# Side-chain replacements in a nanobody against a GON domain-containing protein

The target was a GON domain-containing protein from a Thermoprotei archaeon.

Target sequence: MTLENQDDKLAGVCGLYCGNCIIYRIYHDNFTKAAEVLAKAFGIASEEIKCYGCRSSDSKSWSKDCYFKKCAEKRGIDFCYKCEKYPCPQLLEFANAAEHRKVIFENNQRIREVGLRKWLEEQDKKWRCPVCKGKVSFYNVRCPHCGNTLKI

Starting nanobody, numbered sequentially along the chain: DVQLVESGGGLVNPGGSLRLSCAASGRTSSTFAYGWFRQAPGKEREFVVAIFRNGFTLDAVSLEGRFTISRDNAKNTVYLQINSLRPEDTAVYYCASGKFGLGYYDDYERFFQYWGQGTLVTVSS

Predicted structure:
Amino acid sequence: MTLENQDDKLAGVCGLYCGNCIIYRIYHDNFTKAAEVLAKAFGIASEEIKCYGCRSSDSKSWSKDCYFKKCAEKRGIDFCYKCEKYPCPQLLEFANAAEHRKVIFENNQRIREVGLRKWLEEQDKKWRCPVCKGKVSFYNVRCPHCGNTLKI
Amino acid sequence: DVQLVESGGGLVNPGGSLRLSCAASGRTSSTFAYGWFRQAPGKEREFVVAIFRNGFTLDAVSLEGRFTISRDNAKNTVYLQINSLRPEDTAVYYCASGKFGLGYYDDYERFFQYWGQGTLVTVSS
Repeated sequence: MTLENQDDKLAGVCGLYCGNCIIYRIYHDNFTKAAEVLAKAFGIASEEIKCYGCRSSDSKSWSKDCYFKKCAEKRGIDFCYKCEKYPCPQLLEFANAAEHRKVIFENNQRIREVGLRKWLEEQDKKWRCPVCKGKVSFYNVRCPHCGNTLKI
Repeated sequence: DVQLVESGGGLVNPGGSLRLSCAASGRTSSTFAYGWFRQAPGKEREFVVAIFRNGFTLDAVSLEGRFTISRDNAKNTVYLQINSLRPEDTAVYYCASGKFGLGYYDDYERFFQYWGQGTLVTVSS
């Protein structure tokens, strides 16, 4: 058991989990070939494939221009679910724009029910390969560490 | 949201060539990538090749560059050119599209949300 799941920075303002984000995994697990492919697909430099988490203020992080991060900061809240307008139209549109984002409302509900620390423990256990225990992203069909087919 | 219809499959001799077509309709303006996958009898479906909105193409290394994807935006059609066909290329070929369609390994299926029905390619032995 690692302690990496206790980093509050892994819980995005919107309810996403950074630990299963493909950008976060590629950068932190040093999958440089995958970073090169992804960069070409986006038409950017491969060194721009880096992420320090959705709570980072670093101007080089993938999350640097996140609307929800800036909105929450302006309102003085740490999660979108604490906003009086939750769920707002922007969050609904964001959640529907990609498959991995559809769990945002479920995640926010669970965080409210069990608290941030417990939720992070649940996510850390969920997003690991059952064979090698390596961390996996939402978009991995096979474990990038050992090749085991993932049944998530 | 997006409908995909493959065509062009059939029986071919080893060493031959074949071009598959994938007609896309519906809300195609938000498509980030189109891809081709194939599934041989008794095997898992595998990634063949993809083309991204910006024109970048990615192919499976194991296929040795024999598979080329191209796109005709005016016709909303994606093509798969298969050259130097071998009996092991016998499979059902699927066209797929997605709003975010990239993984960094050869199994990109979760990146693609819309799938065609498949077209059978048989290479005689």

All structures and binding effects described here were computed, not measured.

## Round 1: Thr31 to Val, Phe111 to Met and Gln113 to Met

Together, Thr31 to Val, Phe111 to Met and Gln113 to Met pushed predicted binding sharply upward. In the binder's CDR3, Met113 packed against target Glu99, which glutamine had only grazed, while Met111 gave up most of phenylalanine's contact with target Tyr139. Position 31, in CDR1, made no steady contact before or after.

Binder Phe100 also gained the target's Ala98 and His100, although binder Asp107 lost its salt bridge to target Arg142. The flexible methionines may have helped CDR3 settle, but no replacement was tested alone. The variant became the parent sequence.

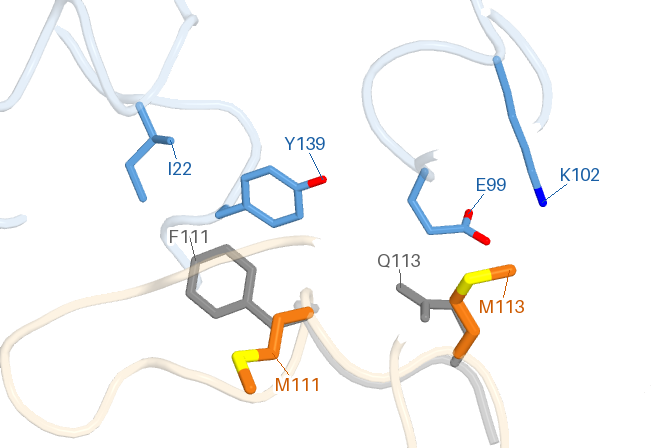
Phe111 to Met and Gln113 to Met near target Glu99 and Tyr139, with old side chains gray, new ones orange and target residues blue. In every panel, a dashed line is a polar contact in that particular model; the text goes by what most predictions agree on, which may be fewer bonds.

## Round 2: Lys99 to Asn

With Lys99 to Asn, the binder's engagement with the target was predicted to be enhanced. In CDR3, lysine had brushed the target's Asn96 and Ala97, and asparagine brushed only Ala97. Such faint contacts did not explain the gain. The replacement was carried forward.

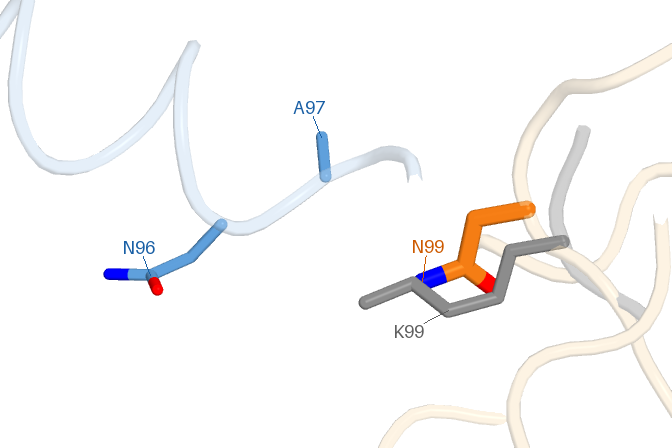
Lys99 to Asn beside target Asn96 and Ala97.

## Round 3: Phe52 to Lys and Tyr108 to Met

For the variant with Phe52 to Lys and Tyr108 to Met, computed affinity fell far below that of the parent sequence. Phe52 in CDR2 had rested on target Ala41, whereas Tyr108 in CDR3 had scarcely reached target Val37. The variant could not be placed reliably on the target. A charge against a nonpolar helix surface was a plausible cause, though the methionine could have contributed. Neither replacement was kept.

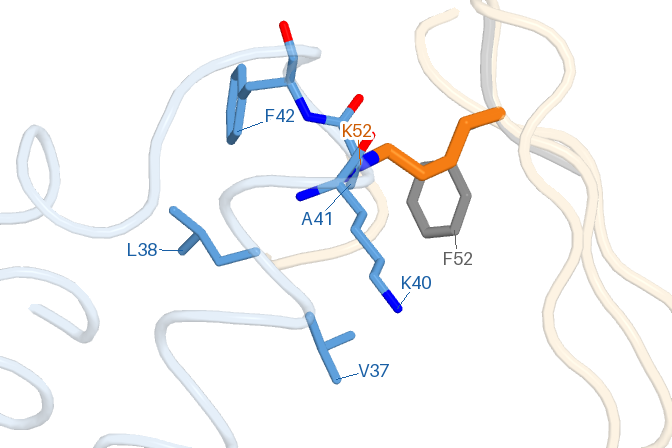
Phe52 to Lys near target Ala41 and Phe42, with the variant laid onto the parent's pose.

## Round 4: Gly101 to Phe and Leu102 to Gly

Predicted affinity for the variant with Gly101 to Phe and Leu102 to Gly went up. Before, binder Leu102 had packed on the target's Leu38 and Phe42, and Gly101 had merely skimmed target Tyr139. Afterward, Phe101 covered the target's Val37, Leu38, Ala41 and Phe42, while Gly102 lay lightly against its Ile22 and Tyr139. Binder Tyr105 also gained target Phe31, and binder Arg110 gained target Ile152.

The pair moved CDR3's hydrophobic bulk along by one position, where a broad ring apparently covered the nonpolar patch more fully. Both replacements entered the parent sequence.

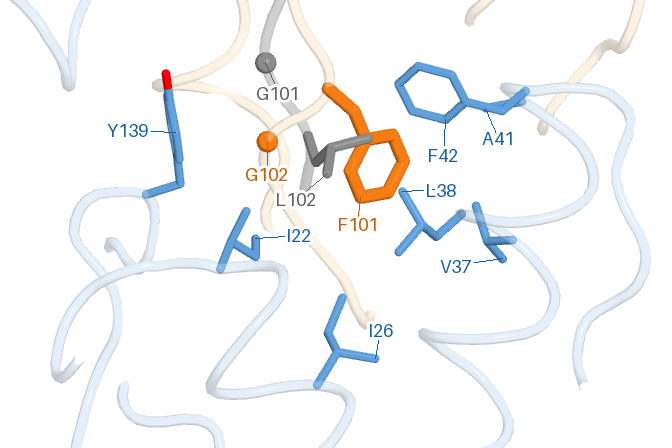
Gly101 to Phe and Leu102 to Gly among target Ile22, Val37, Leu38, Ala41, Phe42 and Tyr139.

## Round 5: Gly102 to Ser

Gly102 to Ser drove modelled binding steeply downward. Serine pressed on target Tyr139, which glycine had hardly touched, so closer contact brought no benefit. With Phe101 next door, the loop may have needed the free space or unusual backbone angles that glycine allows. Glycine stayed.

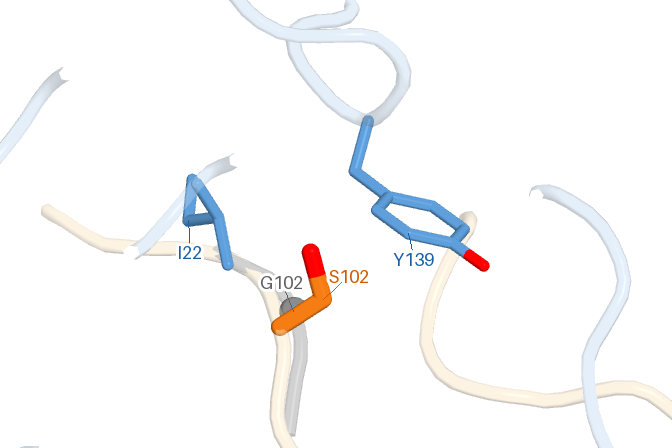
Gly102 to Ser beside target Ile22 and Tyr139.

## Round 6: Arg110 to Ala

Once the binder took on Arg110 to Ala, its expected engagement was severely impaired. This CDR3 arginine had hydrogen-bonded to the backbone of target Phe138 and lain against the target's Phe138, Tyr139, Val141 and Ile152. With alanine, no dependable binding position emerged. Arginine offers a long packing surface ending in hydrogen-bond donors, and a methyl group presumably replaced neither. Arginine was retained.

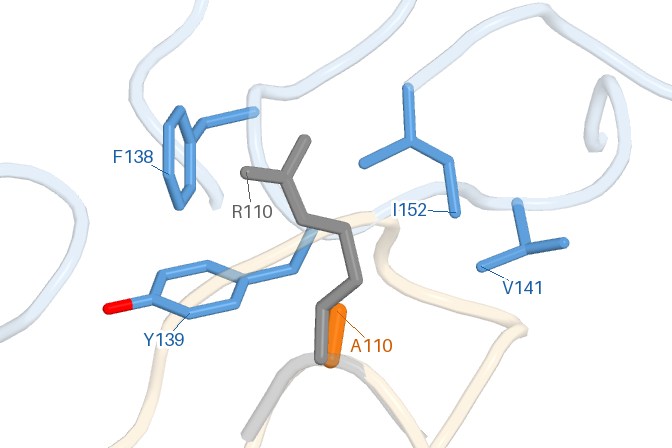
Arg110 to Ala near target Phe138, Tyr139, Val141 and Ile152, overlaid on the parent's pose.

## Round 7: Gly103 to Arg and Tyr104 to Gly

For the variant with Gly103 to Arg and Tyr104 to Gly, predicted affinity dropped far below the parent's. Binder Tyr104 had packed among the target's Ile22, Phe31, Ala34, Asn140 and Pro144 and hydrogen-bonded to Asn140. Binder Gly103 had just grazed target Ile22 and Tyr139. The variant's placement was uncertain, and either the missing ring or crowding by arginine could have been responsible. Both were discarded.

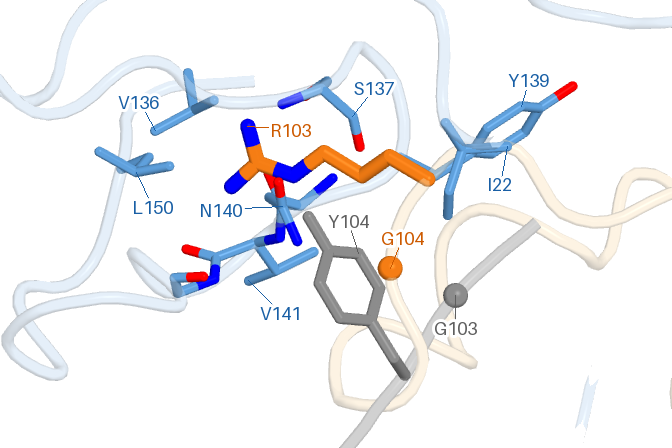
Gly103 to Arg and Tyr104 to Gly near target Ile22, Tyr139 and Asn140, overlaid on the parent's pose.

## Round 8: Phe52 to Arg

Predicted affinity for the Phe52 to Arg variant went down sharply. Arginine kept the packing on target Ala41 and added a hydrogen bond to its backbone. Binder Phe101 and Tyr105 also gained target Tyr139 and Arg142, respectively. However, binder Phe32 lost the target's Ala41 and Phe42, and binder Asn54 lost its hydrogen bond to the backbone of target Lys40.

The phenyl ring probably supported its neighbors on the helix in a way that a long, charged side chain could not, a reading consistent with the lysine in round 3. Phe52 remained.

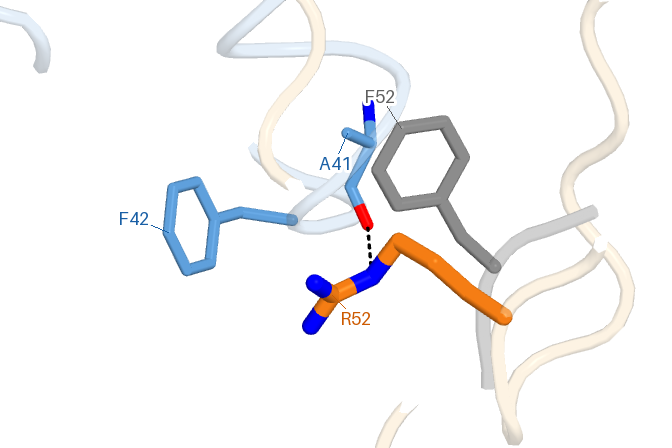
Phe52 to Arg beside target Ala41 and Phe42.

## Round 9: Phe32 to Leu, Phe100 to Asp and Phe101 to Gly

Combining Phe32 to Leu, Phe100 to Asp and Phe101 to Gly pushed computed binding far downward. Binder Phe32, in CDR1, had shared the target's Ala41 and Phe42 with Phe101, while Phe100 had covered target Ala98 and His100. Without these rings the complex could not be modelled with confidence. Lost nonpolar surface was the likely reason, though the share of each replacement was unknown. None was kept.

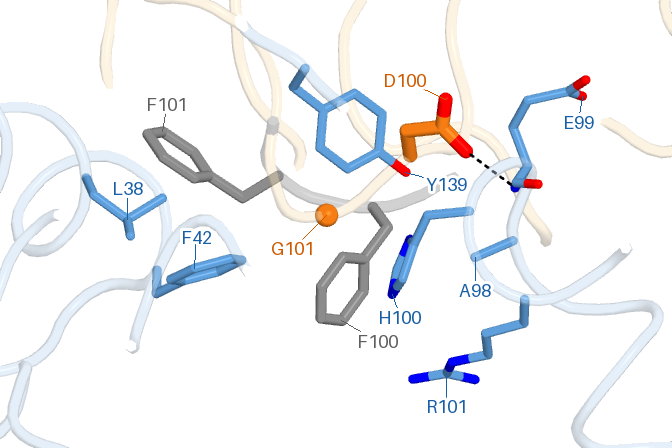
Phe100 to Asp and Phe101 to Gly near target Leu38, Phe42, Ala98 and His100.

## Round 10: Phe56 to Trp and Asp107 to Tyr

With Phe56 to Trp and Asp107 to Tyr, engagement was predicted to be roughly preserved. In CDR2, tryptophan kept phenylalanine's contacts with target Lys40 and Ala41 and extended to Val37, which binder Leu58 lost. In CDR3, Asp107 had packed on target Asn140 and Val141 and hydrogen-bonded to the backbone of Val141 and Arg142. Tyrosine instead packed on Arg142 and hydrogen-bonded to it.

Binder Phe100 also lost target Ala98, and binder Tyr105 lost target Phe31. Gains and losses seemed to cancel, and the parent sequence stood.

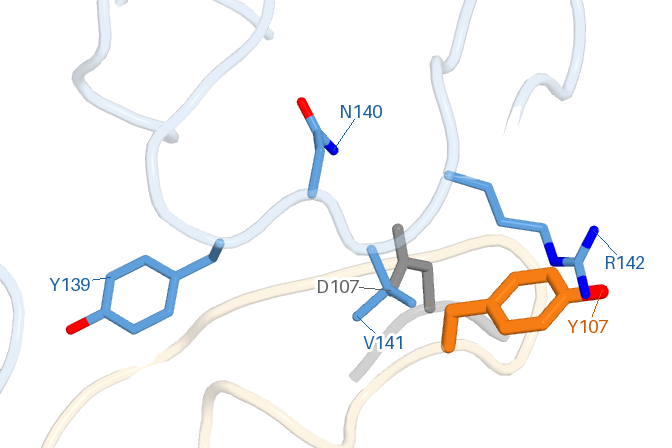
Asp107 to Tyr beside target Asn140, Val141 and Arg142.

## Round 11: Phe32 to Asp and Tyr104 to Thr

For the variant with Phe32 to Asp and Tyr104 to Thr, modelled affinity fell far short of the parent's. No reliable arrangement was found. Aspartate put a charge where a ring had met target Ala41 and Phe42, and threonine was probably too short to span the target from Ile22 to Pro144 as tyrosine had. Either could have been costly, and neither was adopted.

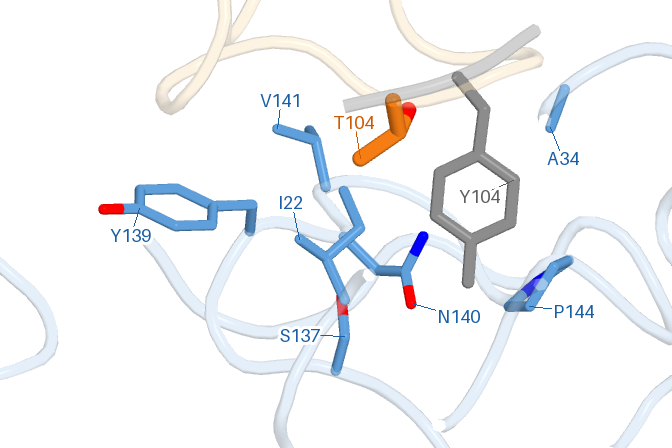
Tyr104 to Thr near target Ile22, Ala34, Asn140 and Pro144.

## Round 12: Phe32 to Ser, Phe100 to Leu and Arg110 to Val

Predicted affinity for the variant with Phe32 to Ser, Phe100 to Leu and Arg110 to Val went down steeply. Smaller side chains replaced those that had met target Phe42, His100 and Phe138, respectively, and the binder's position became uncertain. Valine also lacked the donors for arginine's hydrogen bond. With separate sites altered at once, no single cause could be assigned. The parent sequence was unchanged.

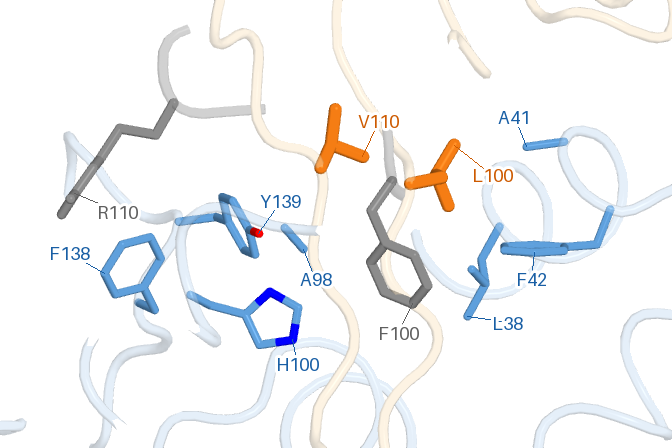
Phe100 to Leu and Arg110 to Val near target Ala98, His100, Phe138 and Tyr139, overlaid on the parent's pose.

## Round 13: Phe56 to Leu

Phe56 to Leu sent expected binding sharply downward. Phenylalanine had lain on target Lys40 and Ala41, but the leucine variant had no trustworthy placement. Since tryptophan had been tolerated alongside Tyr107, this site seemed to need a broad, flat ring, with hydrophobicity alone being insufficient. Phe56 was kept.

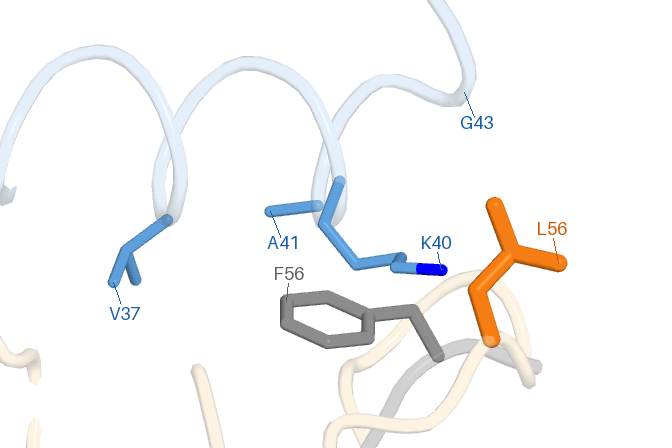
Phe56 to Leu near target Val37, Lys40 and Ala41.

## Round 14: Phe100 to Tyr, Phe101 to Pro and Gly102 to Leu

When the binder took on Phe100 to Tyr, Phe101 to Pro and Gly102 to Leu, its predicted engagement was greatly impaired. Tyr100 maintained the contacts with target Ala98 and His100. Pro101 held only target Phe42, giving up Val37, Leu38 and Ala41. Leu102 packed on the target's Ile22, Leu38 and Tyr139, far more contact than glycine had made, yet evidently did not compensate. Reduced helix coverage and a stiffer loop were plausible causes. All were set aside.

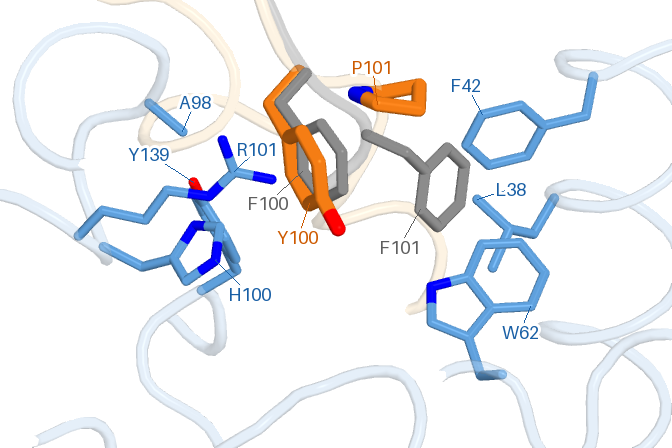
Phe100 to Tyr and Phe101 to Pro near target Leu38, Phe42, Ala98 and His100.

## Round 15: Phe100 to Leu and Arg110 to Val

For the variant with Phe100 to Leu and Arg110 to Val, computed affinity dropped well below the parent's, a large loss. Binder Phe32 was intact, yet placement was as unreliable as in round 12, so this pair sufficed without the serine. Losing arginine's hold on target Phe138 fitted the alanine result, while the cost of removing the ring from target Ala98 and His100 remained unresolved. Neither was carried forward.

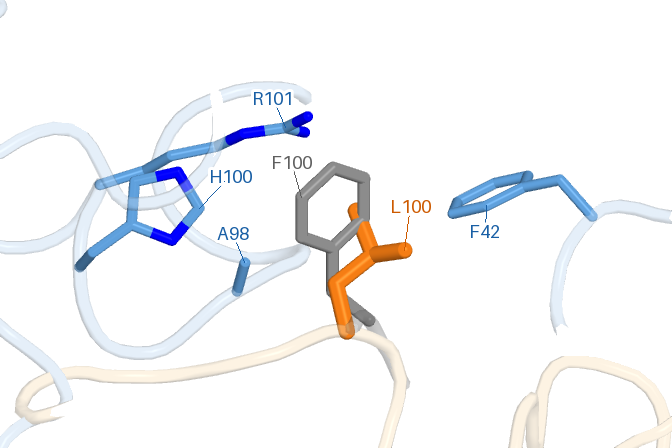
Phe100 to Leu near target Ala98 and His100, overlaid on the parent's pose.

## Round 16: Phe32 to Leu, Gly102 to Met and Tyr104 to Arg

Predicted affinity for the variant with Phe32 to Leu, Gly102 to Met and Tyr104 to Arg went far down. The complex was again poorly defined. Leucine removed a ring from target Ala41 and Phe42, methionine added bulk near target Tyr139, and arginine brought charge to tyrosine's largely nonpolar site. Any of these might have contributed, and the parent sequence was retained.

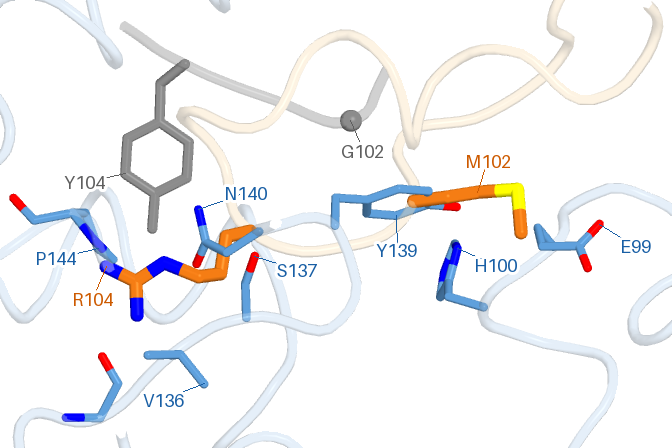
Gly102 to Met and Tyr104 to Arg near target Tyr139, Asn140 and Pro144, overlaid on the parent's pose.

## The resulting design

The best design came from round 4 and carried Thr31 to Val, Lys99 to Asn, Gly101 to Phe, Leu102 to Gly, Phe111 to Met and Gln113 to Met. It was predicted to bind far better than the starting nanobody, with a confidently modelled interface.

Its sequence: DVQLVESGGGLVNPGGSLRLSCAASGRTSSVFAYGWFRQAPGKEREFVVAIFRNGFTLDAVSLEGRFTISRDNAKNTVYLQINSLRPEDTAVYYCASGNFFGGYYDDYERMFMYWGQGTLVTVSS

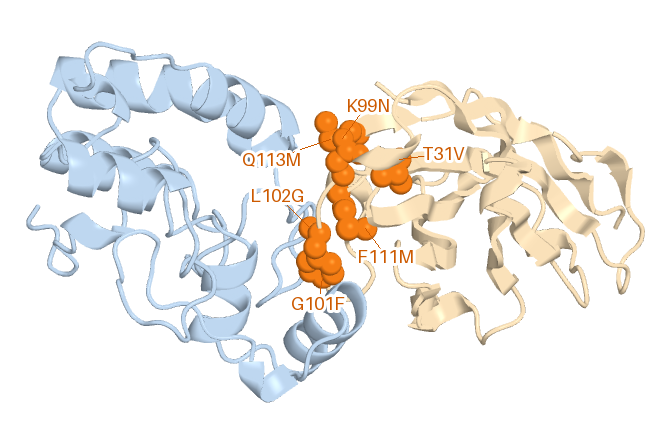
The final complex, with the target pale blue, the binder pale orange and side chains that differ from the start as orange spheres.

## What the target wants from a binder

The predictions favored aromatic coverage of the target's surface from Val37 to Phe42, supplied by binder Phe32, Phe52, Phe56 and Phe101. Binder Leu58 added packing on target Val37, and Asn54 hydrogen-bonded to the backbone of target Lys40 and Ala41. Nearby, binder Phe100 covered target Ala98 and His100.

Along the target loop from Phe138 to Pro144, they favored packing combined with hydrogen bonds. Binder Arg110 bonded to the backbone of Phe138, Tyr104 bonded to Asn140, and Tyr105 rested on the target's Phe31 and Pro144. Binder Asp107 met the loop's backbone, although tyrosine was tolerated there alongside Trp56, and framework Glu44 formed a salt bridge with target Arg142.

The clearest changes to avoid, each tested alone, were arginine at binder position 52, leucine at 56, alanine at 110 and even a small serine at 102 beside Phe101. Variants lacking a ring at 32, 100 or 104, or giving up Phe101, also fared poorly in the predictions, but only ever in combination with other replacements.